# Single replacements in a nanobody modelled against a Phenylobacterium copper-binding protein

## The starting interface

The starting design was a nanobody (VHH) that sat across a loop and a neighbouring helix of its target, a copper-binding protein from an unclassified Phenylobacterium. All structures and effects described here were computed, and none was measured by experiment.

Target sequence: MTRLSIAGLTAALMLAAGGAQAHHGWASYSDRESQVSGVVEDASLGQPHGLIRVKTAQGVWNVMLAPPAAIERSGLTLAAIPKGTQVTARGHKRLDGTLEIKTERLVVAGKTFDLYPQRD

Starting nanobody sequence: QVQLVESGGGMVQPGGSLRLSCAASGFTLSDHIISWVRRAPGKGPEWVSYIGRSASFKDYADSVKGRFTISRDNAKNTLYLQMNSLKPEDTALYYCARLRDDDEWTTYDIWGQGTQVTVSS

The predicted pose of the binder on its target:
């Protein structure tokens, strides 16, 4: 279903979000859930979505988070994830071999932050 | 109807400061995530900062972190951007924008008209 927003956005806003088709899907990511565990090197909860760089034995992973509205709803804040914090990202790894995971749930100090509650 | 109106722009020398205001009418700012977005000449929009429904939920683009501070006065229904240590690269038309409540996309449903900030000697 090509669910374009019915919000009545101007054509310019729809065109500016035209690249959103490349950002809509999970199509560049594996169908299987997996996880990445490591130590936070850097974190941003900015736009278009949050990002944590996580050091692991395989290298530094891009742990892709959700847009700000979903992050706020989950309760995750930057104060929970300073550099040096151990985290586990549960989500779907990128198919093209890039060290990147699109994260559904982030676990920090035993607490789970649910970024995409509608997904399994 | 619903409206965002920016003010406080102007000309300033490098190293100077400005405080931008964004006054909302027709809705309550603290019910939404509100962003500052800027557009430099010949460039697309660049996100600068946002403040959440909770005032403690906020972040900044790397290019302005440590120099800019976002804040909100709920009694005045007004958003602020304090800009310190301004650089020529900060020259842009600055907008405030209301984020749509969407878990999968970052889009804005209300924009102000913008206020011009020019940093030059």

Residues were numbered sequentially along each chain, without an antibody numbering scheme.

At the target loop, binder Tyr50 and Asp59 of CDR2 lay against Leu45 and hydrogen-bonded to the loop backbone, while framework Trp47 covered target Gly46 and Gln47. Binder Ser35 and Tyr108 hydrogen-bonded to target Gln47, and binder Thr106 to the backbone of Pro48. At the target helix, binder Ile33, Tyr50 and Phe57 gathered around Pro68. Salt bridges joined binder Arg53 to target Glu72, and binder Asp101 and Asp103 to target Arg73. Binder Trp105 rested against target His24.

Each candidate carried one replacement in the template, meaning the best nanobody design up to that point.

## The acidic stretch of CDR3

The replacement E104Y was predicted to impair binding. In the template, binder Glu104 only grazed target His24, Pro67 and Tyr116. The tyrosine candidate could not be placed reliably on the target, so its contacts were unknown. Either the lost charge or the added ring may have been responsible, and the template was kept.

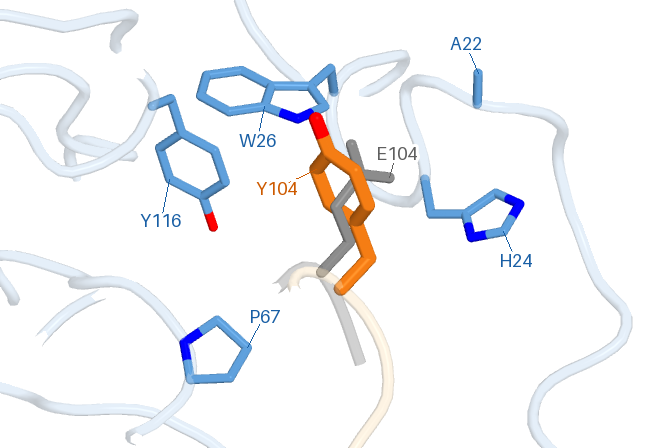
E104Y near target His24, Pro67 and Tyr116, with the old side chain in gray, the new one in orange and target residues in blue. These views use one predicted model apiece and draw its polar contacts as dashes; the discussion ignores those that don't recur across predictions.

With E104M, predicted affinity also fell. Methionine offered a flexible, uncharged chain of roughly glutamate's length, but again no dependable model of the complex emerged. Since an aromatic and a slender side chain both fared worse, the loss of negative charge was a plausible common cause, light though the contacts of Glu104 were.

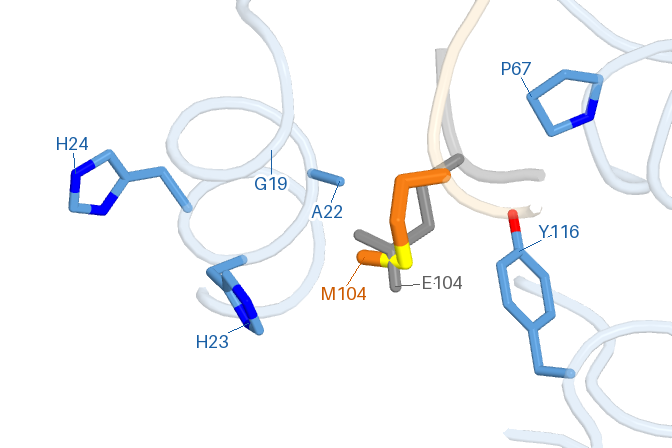
E104M, shown with target residues including His23, His24, Pro67 and Tyr116.

D102I was predicted to be deleterious. Binder Asp102 had made only marginal contact with target Pro67 and Ala69, and the position of the isoleucine candidate was uncertain. A branched hydrocarbon may have been poorly suited to a loop position at the edge of the interface, but the contacts did not explain the result.

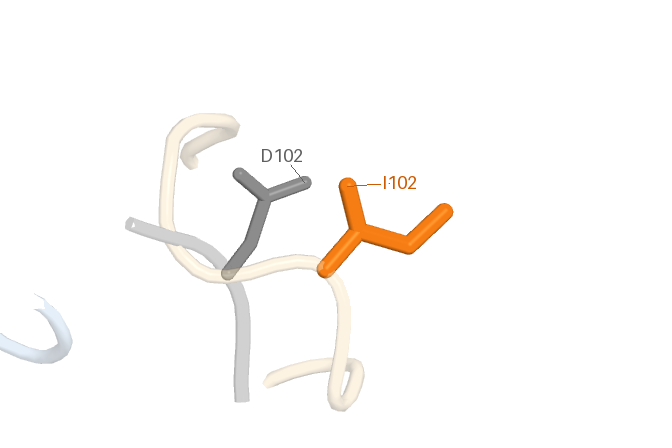
D102I, with no target residue close enough to be drawn.

## CDR2 across the target loop and helix

D59N was predicted to improve binding, and this candidate became the template. Binder Asp59 had lain against target Leu45 and hydrogen-bonded to the backbone of Leu45 and Gly46. Asn59 kept both interactions with Leu45 but lost the bond to Gly46. The nanobody also shifted, taking its Phe57 out of contact with target Pro68.

The gain therefore could not be traced to added contacts. Asparagine has nearly the shape of aspartate but is neutral and can donate hydrogen bonds. One reasonable inference was that an amide cost less than a carboxylate to withdraw from water beside a leucine side chain and backbone carbonyls.

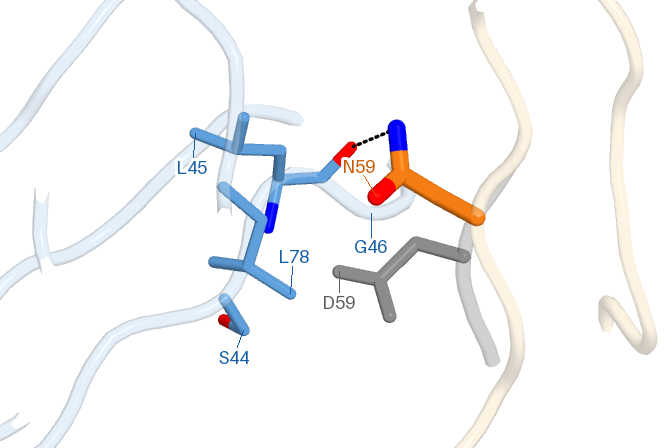
D59N beside target Ser44, Leu45, Gly46 and Leu78.

Predicted affinity fell with F57Y. Binder Phe57 rested on Ile71 and Glu72 of the target helix, and Tyr57 did the same. The pose moved, and binder framework Pro45 picked up a contact with target Met14. The added hydroxyl may have been unwelcome where a plain hydrophobic ring sufficed, although the contacts showed no clear penalty.

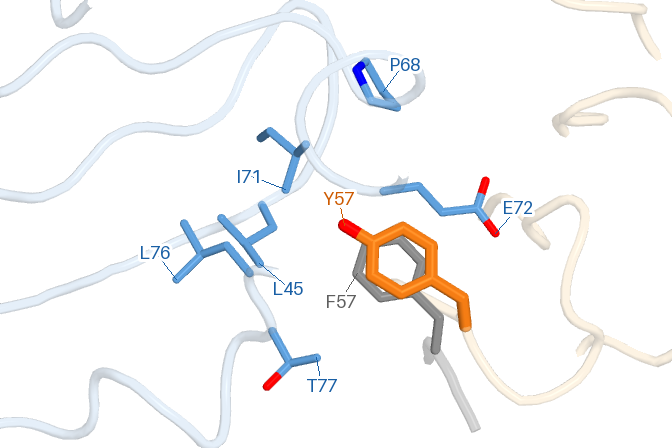
F57Y, shown with target residues including Pro68, Ile71, Glu72 and Leu76.

Y50I was predicted to impair binding severely. Binder Tyr50 had spanned both parts of the site, touching Leu45 and Gly46 in the target loop and Pro68 in the helix while hydrogen-bonding to the Leu45 backbone. Ile50 retained only the Pro68 contact. Elsewhere, binder Ile33 lost its hold on Pro68, and binder Asp62 came near the like-charged target Asp42. A new hydrogen bond from binder Asn59 to target Ser44 did not compensate. Isoleucine, shorter and without a hydroxyl, apparently could not reach the loop.

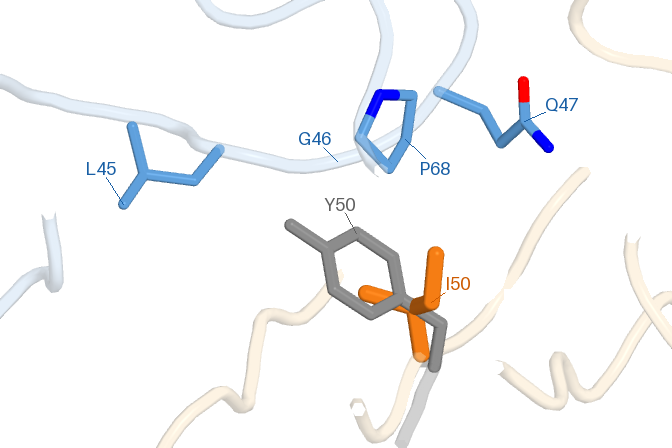
Y50I facing target Leu45, Gly46, Gln47 and Pro68.

For S54Y, the predicted effect was deleterious. Binder Ser54 hydrogen-bonded to target Glu72 through its backbone, and Tyr54 preserved that bond while adding side-chain contact with the same residue. A bond made by the backbone needs no large side chain, and setting a ring against a charged residue may have cost more in lost hydration than the contact returned. The template still carried D59N alone.

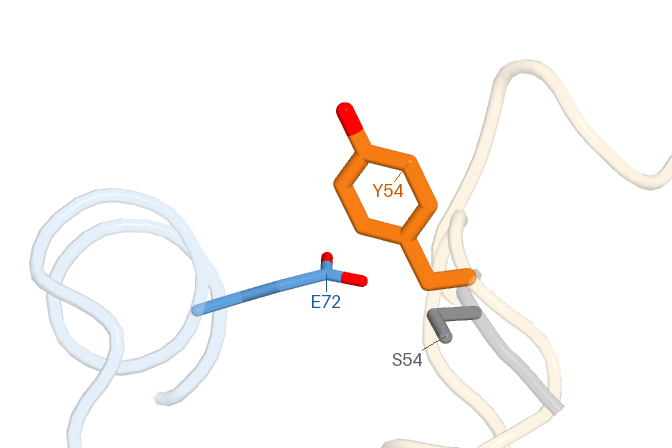
S54Y next to target Glu72.

## CDR3 and the target's N-terminal segment

Predicted affinity rose with W105G, which joined D59N in the template. Before the replacement, binder Trp105 lay against target Ala22, away from the main loop and helix. Gly105 merely brushed target Pro67, and the nanobody settled into a different pose. Removing a large aromatic group usually sacrifices contact, so this tryptophan had probably contributed little or had held CDR3 in a less favorable arrangement. Glycine also permits backbone angles that other residues resist, which may have helped the loop adapt.

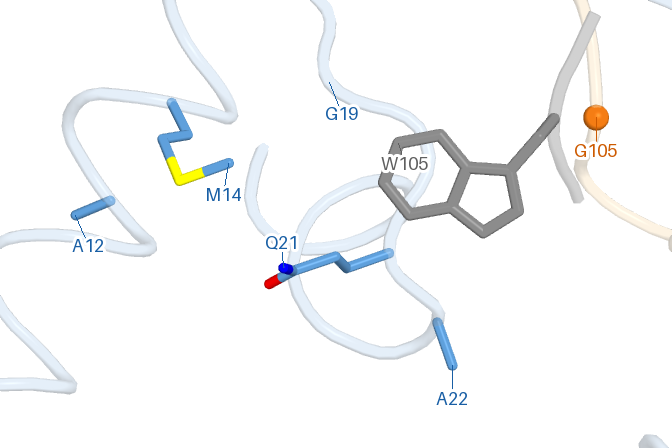
W105G, shown with target residues including Met14, Gln21 and Ala22.

## CDR2 around target Leu45 and Ile71

Y50I, now made in the template containing Gly105, was again predicted to be strongly deleterious. Binder Tyr50 had still linked target Leu45, Gly46 and Pro68, with its hydrogen bond to the Leu45 backbone intact. This time the isoleucine candidate yielded no trustworthy placement. The change in CDR3 had evidently not relieved the dependence on this tyrosine.

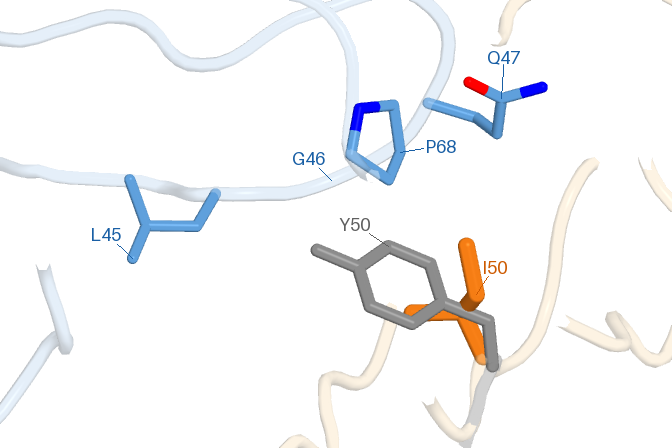
Y50I laid onto the earlier design's pose, with target Leu45, Gly46, Gln47 and Pro68.

Repeating F57Y in this template was predicted to impair binding. Tyr57 kept the contacts of binder Phe57 with target Ile71 and Glu72 and, in a shifted pose, added a hydrogen bond to the Glu72 backbone. Tyrosine thus fared worse both with and without such a bond. This suggested that accommodating the hydroxyl, which coincided with a change of pose each time, cost more than it offered.

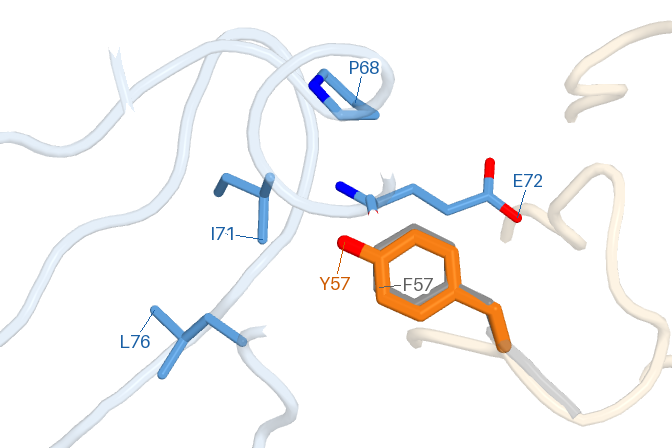
F57Y beside target Pro68, Ile71, Glu72 and Leu76.

With the reversion N59D, predicted affinity fell sharply. In this template binder Asn59 simply leaned on target Leu45. Asp59 kept that contact and added hydrogen bonds to target Ser44 and the Leu45 backbone, while binder Phe57 regained target Pro68. The contacts alone would have suggested a gain. Both directions of the exchange nevertheless favored asparagine, supporting the inference that negative charge was costly at this spot, and Asn59 was retained.

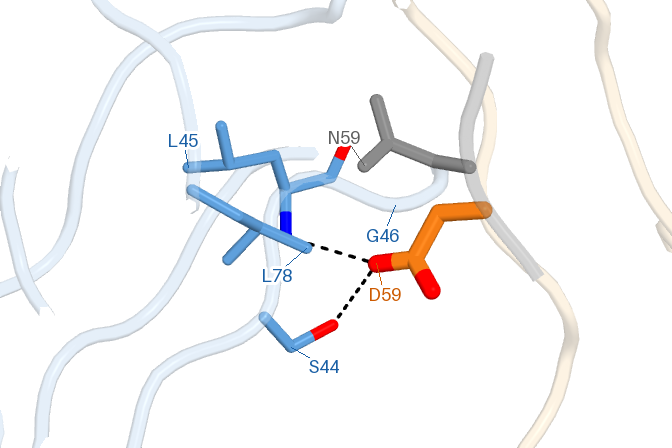
N59D near target Ser44, Leu45, Gly46 and Leu78.

Y50V was predicted to be highly deleterious. Valine could supply neither the ring with which binder Tyr50 covered target Leu45, Gly46 and Pro68 nor a hydroxyl for the Leu45 backbone. How this candidate sat on the target remained unresolved. Together with the isoleucine results, it suggested that hydrophobic character alone was insufficient, although the contributions of ring and hydroxyl were not separated.

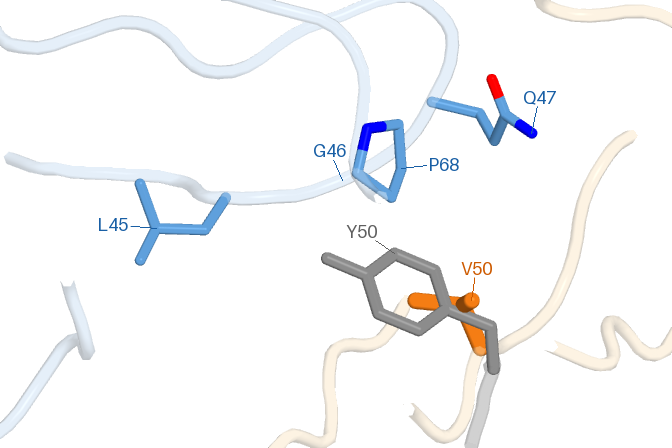
Y50V laid onto the earlier design's pose, with target Leu45, Gly46, Gln47 and Pro68.

## CDR3 around target Pro67

E104D was predicted to be neutral, and the template kept its glutamate. Binder Glu104 had been in slight contact with target Pro67, and Asp104, after a shift in pose, lightly touched Pro67 and Tyr116. Shortening the side chain while preserving its charge was thus tolerated. This fitted a preference for an acidic residue, though tyrosine and methionine had been tried in an earlier template.

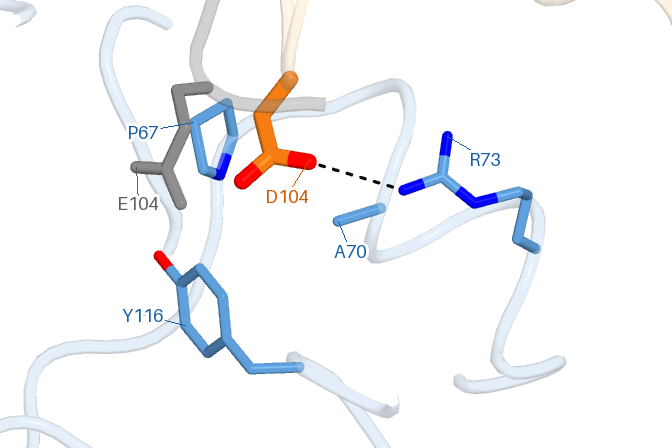
E104D with the old binder laid onto the new pose, showing target Pro67, Ala70, Arg73 and Tyr116.

T106E was predicted to be beneficial and was carried into the template. Binder Thr106 had contacted target Pro48 and Pro67 and hydrogen-bonded through its backbone to Gln47. Glu106 kept that bond and the Pro67 contact but gave up Pro48.

The larger change occurred two residues away. As the pose shifted, binder Glu104 gained a backbone-to-backbone hydrogen bond with target Ala69, contact with Ala70 and a salt bridge with Arg73. Glu106 formed no salt bridge itself, so the benefit probably arose indirectly, from a better seating of CDR3 against the helix.

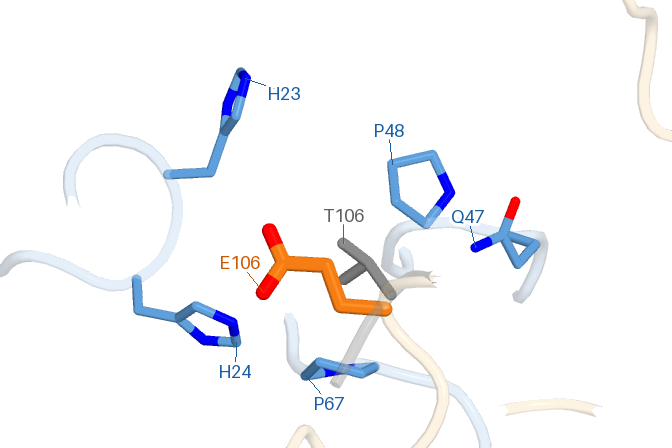
T106E with the old binder laid onto the new pose, showing target residues including Gln47, Pro48 and Pro67.

E104W caused a large fall in predicted affinity and was not retained. Binder Glu104 had by now lain along target Pro67, Ala69 and Ala70, with its backbone bond to Ala69 and its salt bridge to Arg73. Trp104 lost all of these and, in an altered pose, met target His24 instead. Binder Gly105 and Glu106 also lost their backbone hydrogen bonds to target Gln47, and binder Tyr108 no longer pressed against that residue. The bulky, uncharged ring appeared to have unseated this stretch of CDR3.

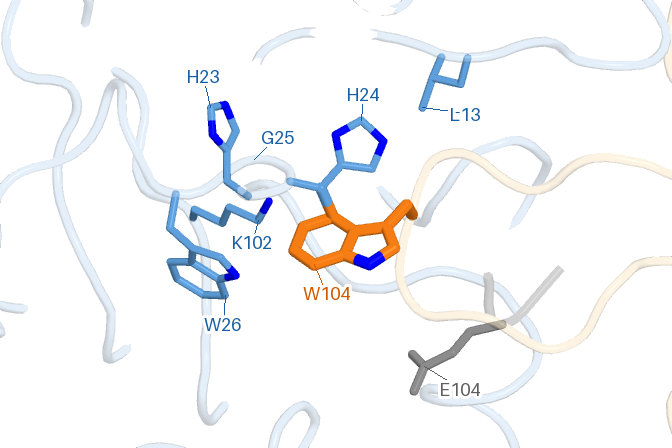
E104W with the old binder laid onto the new pose, showing target residues including His23, His24 and Trp26.

## The interface as a whole

The best design combined D59N, W105G and T106E. Its predicted binding was far better than that of the starting nanobody, and its interface was modelled with confidence.

Final nanobody sequence: QVQLVESGGGMVQPGGSLRLSCAASGFTLSDHIISWVRRAPGKGPEWVSYIGRSASFKNYADSVKGRFTISRDNAKNTLYLQMNSLKPEDTALYYCARLRDDDEGETYDIWGQGTQVTVSS

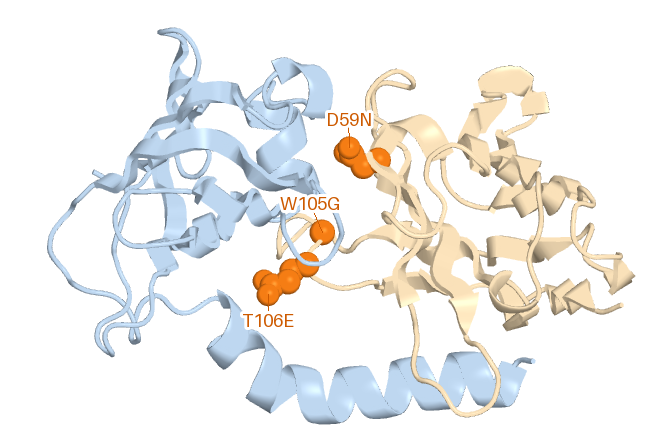
The final complex, with the target in pale blue, the binder in pale orange and the side chains that differ from the start as orange spheres.

The predictions favored a binder that held both the target loop from Leu45 to Gln47 and the helix from Pro68 to Arg73. In CDR2, this meant tyrosine at position 50 to bridge the two, phenylalanine at 57 against target Ile71 and Glu72, a small serine at 54, and a neutral amide at 59 beside target Leu45. Binder Ile33, Trp47, Arg53, Leu99 and Tyr108 also contacted the target in the final model, but their preferences were not tested.

In CDR3, the predictions favored an acidic residue at 104, which in the final design paired with target Arg73. They also favored glycine at 105 and glutamate at 106, whose backbones hydrogen-bonded to target Gln47.

The choices they disfavored in the binder were short branched side chains at 50, tyrosine at 54 or 57, aspartate at 59, isoleucine at 102, large uncharged residues at 104 and tryptophan at 105. Extra bulk and extra hydrogen bonds were unreliable guides against this target. Predicted affinity was highest when the Tyr50 bridge was preserved, position 59 was uncharged and CDR3 lay close against both target Gln47 and the helix.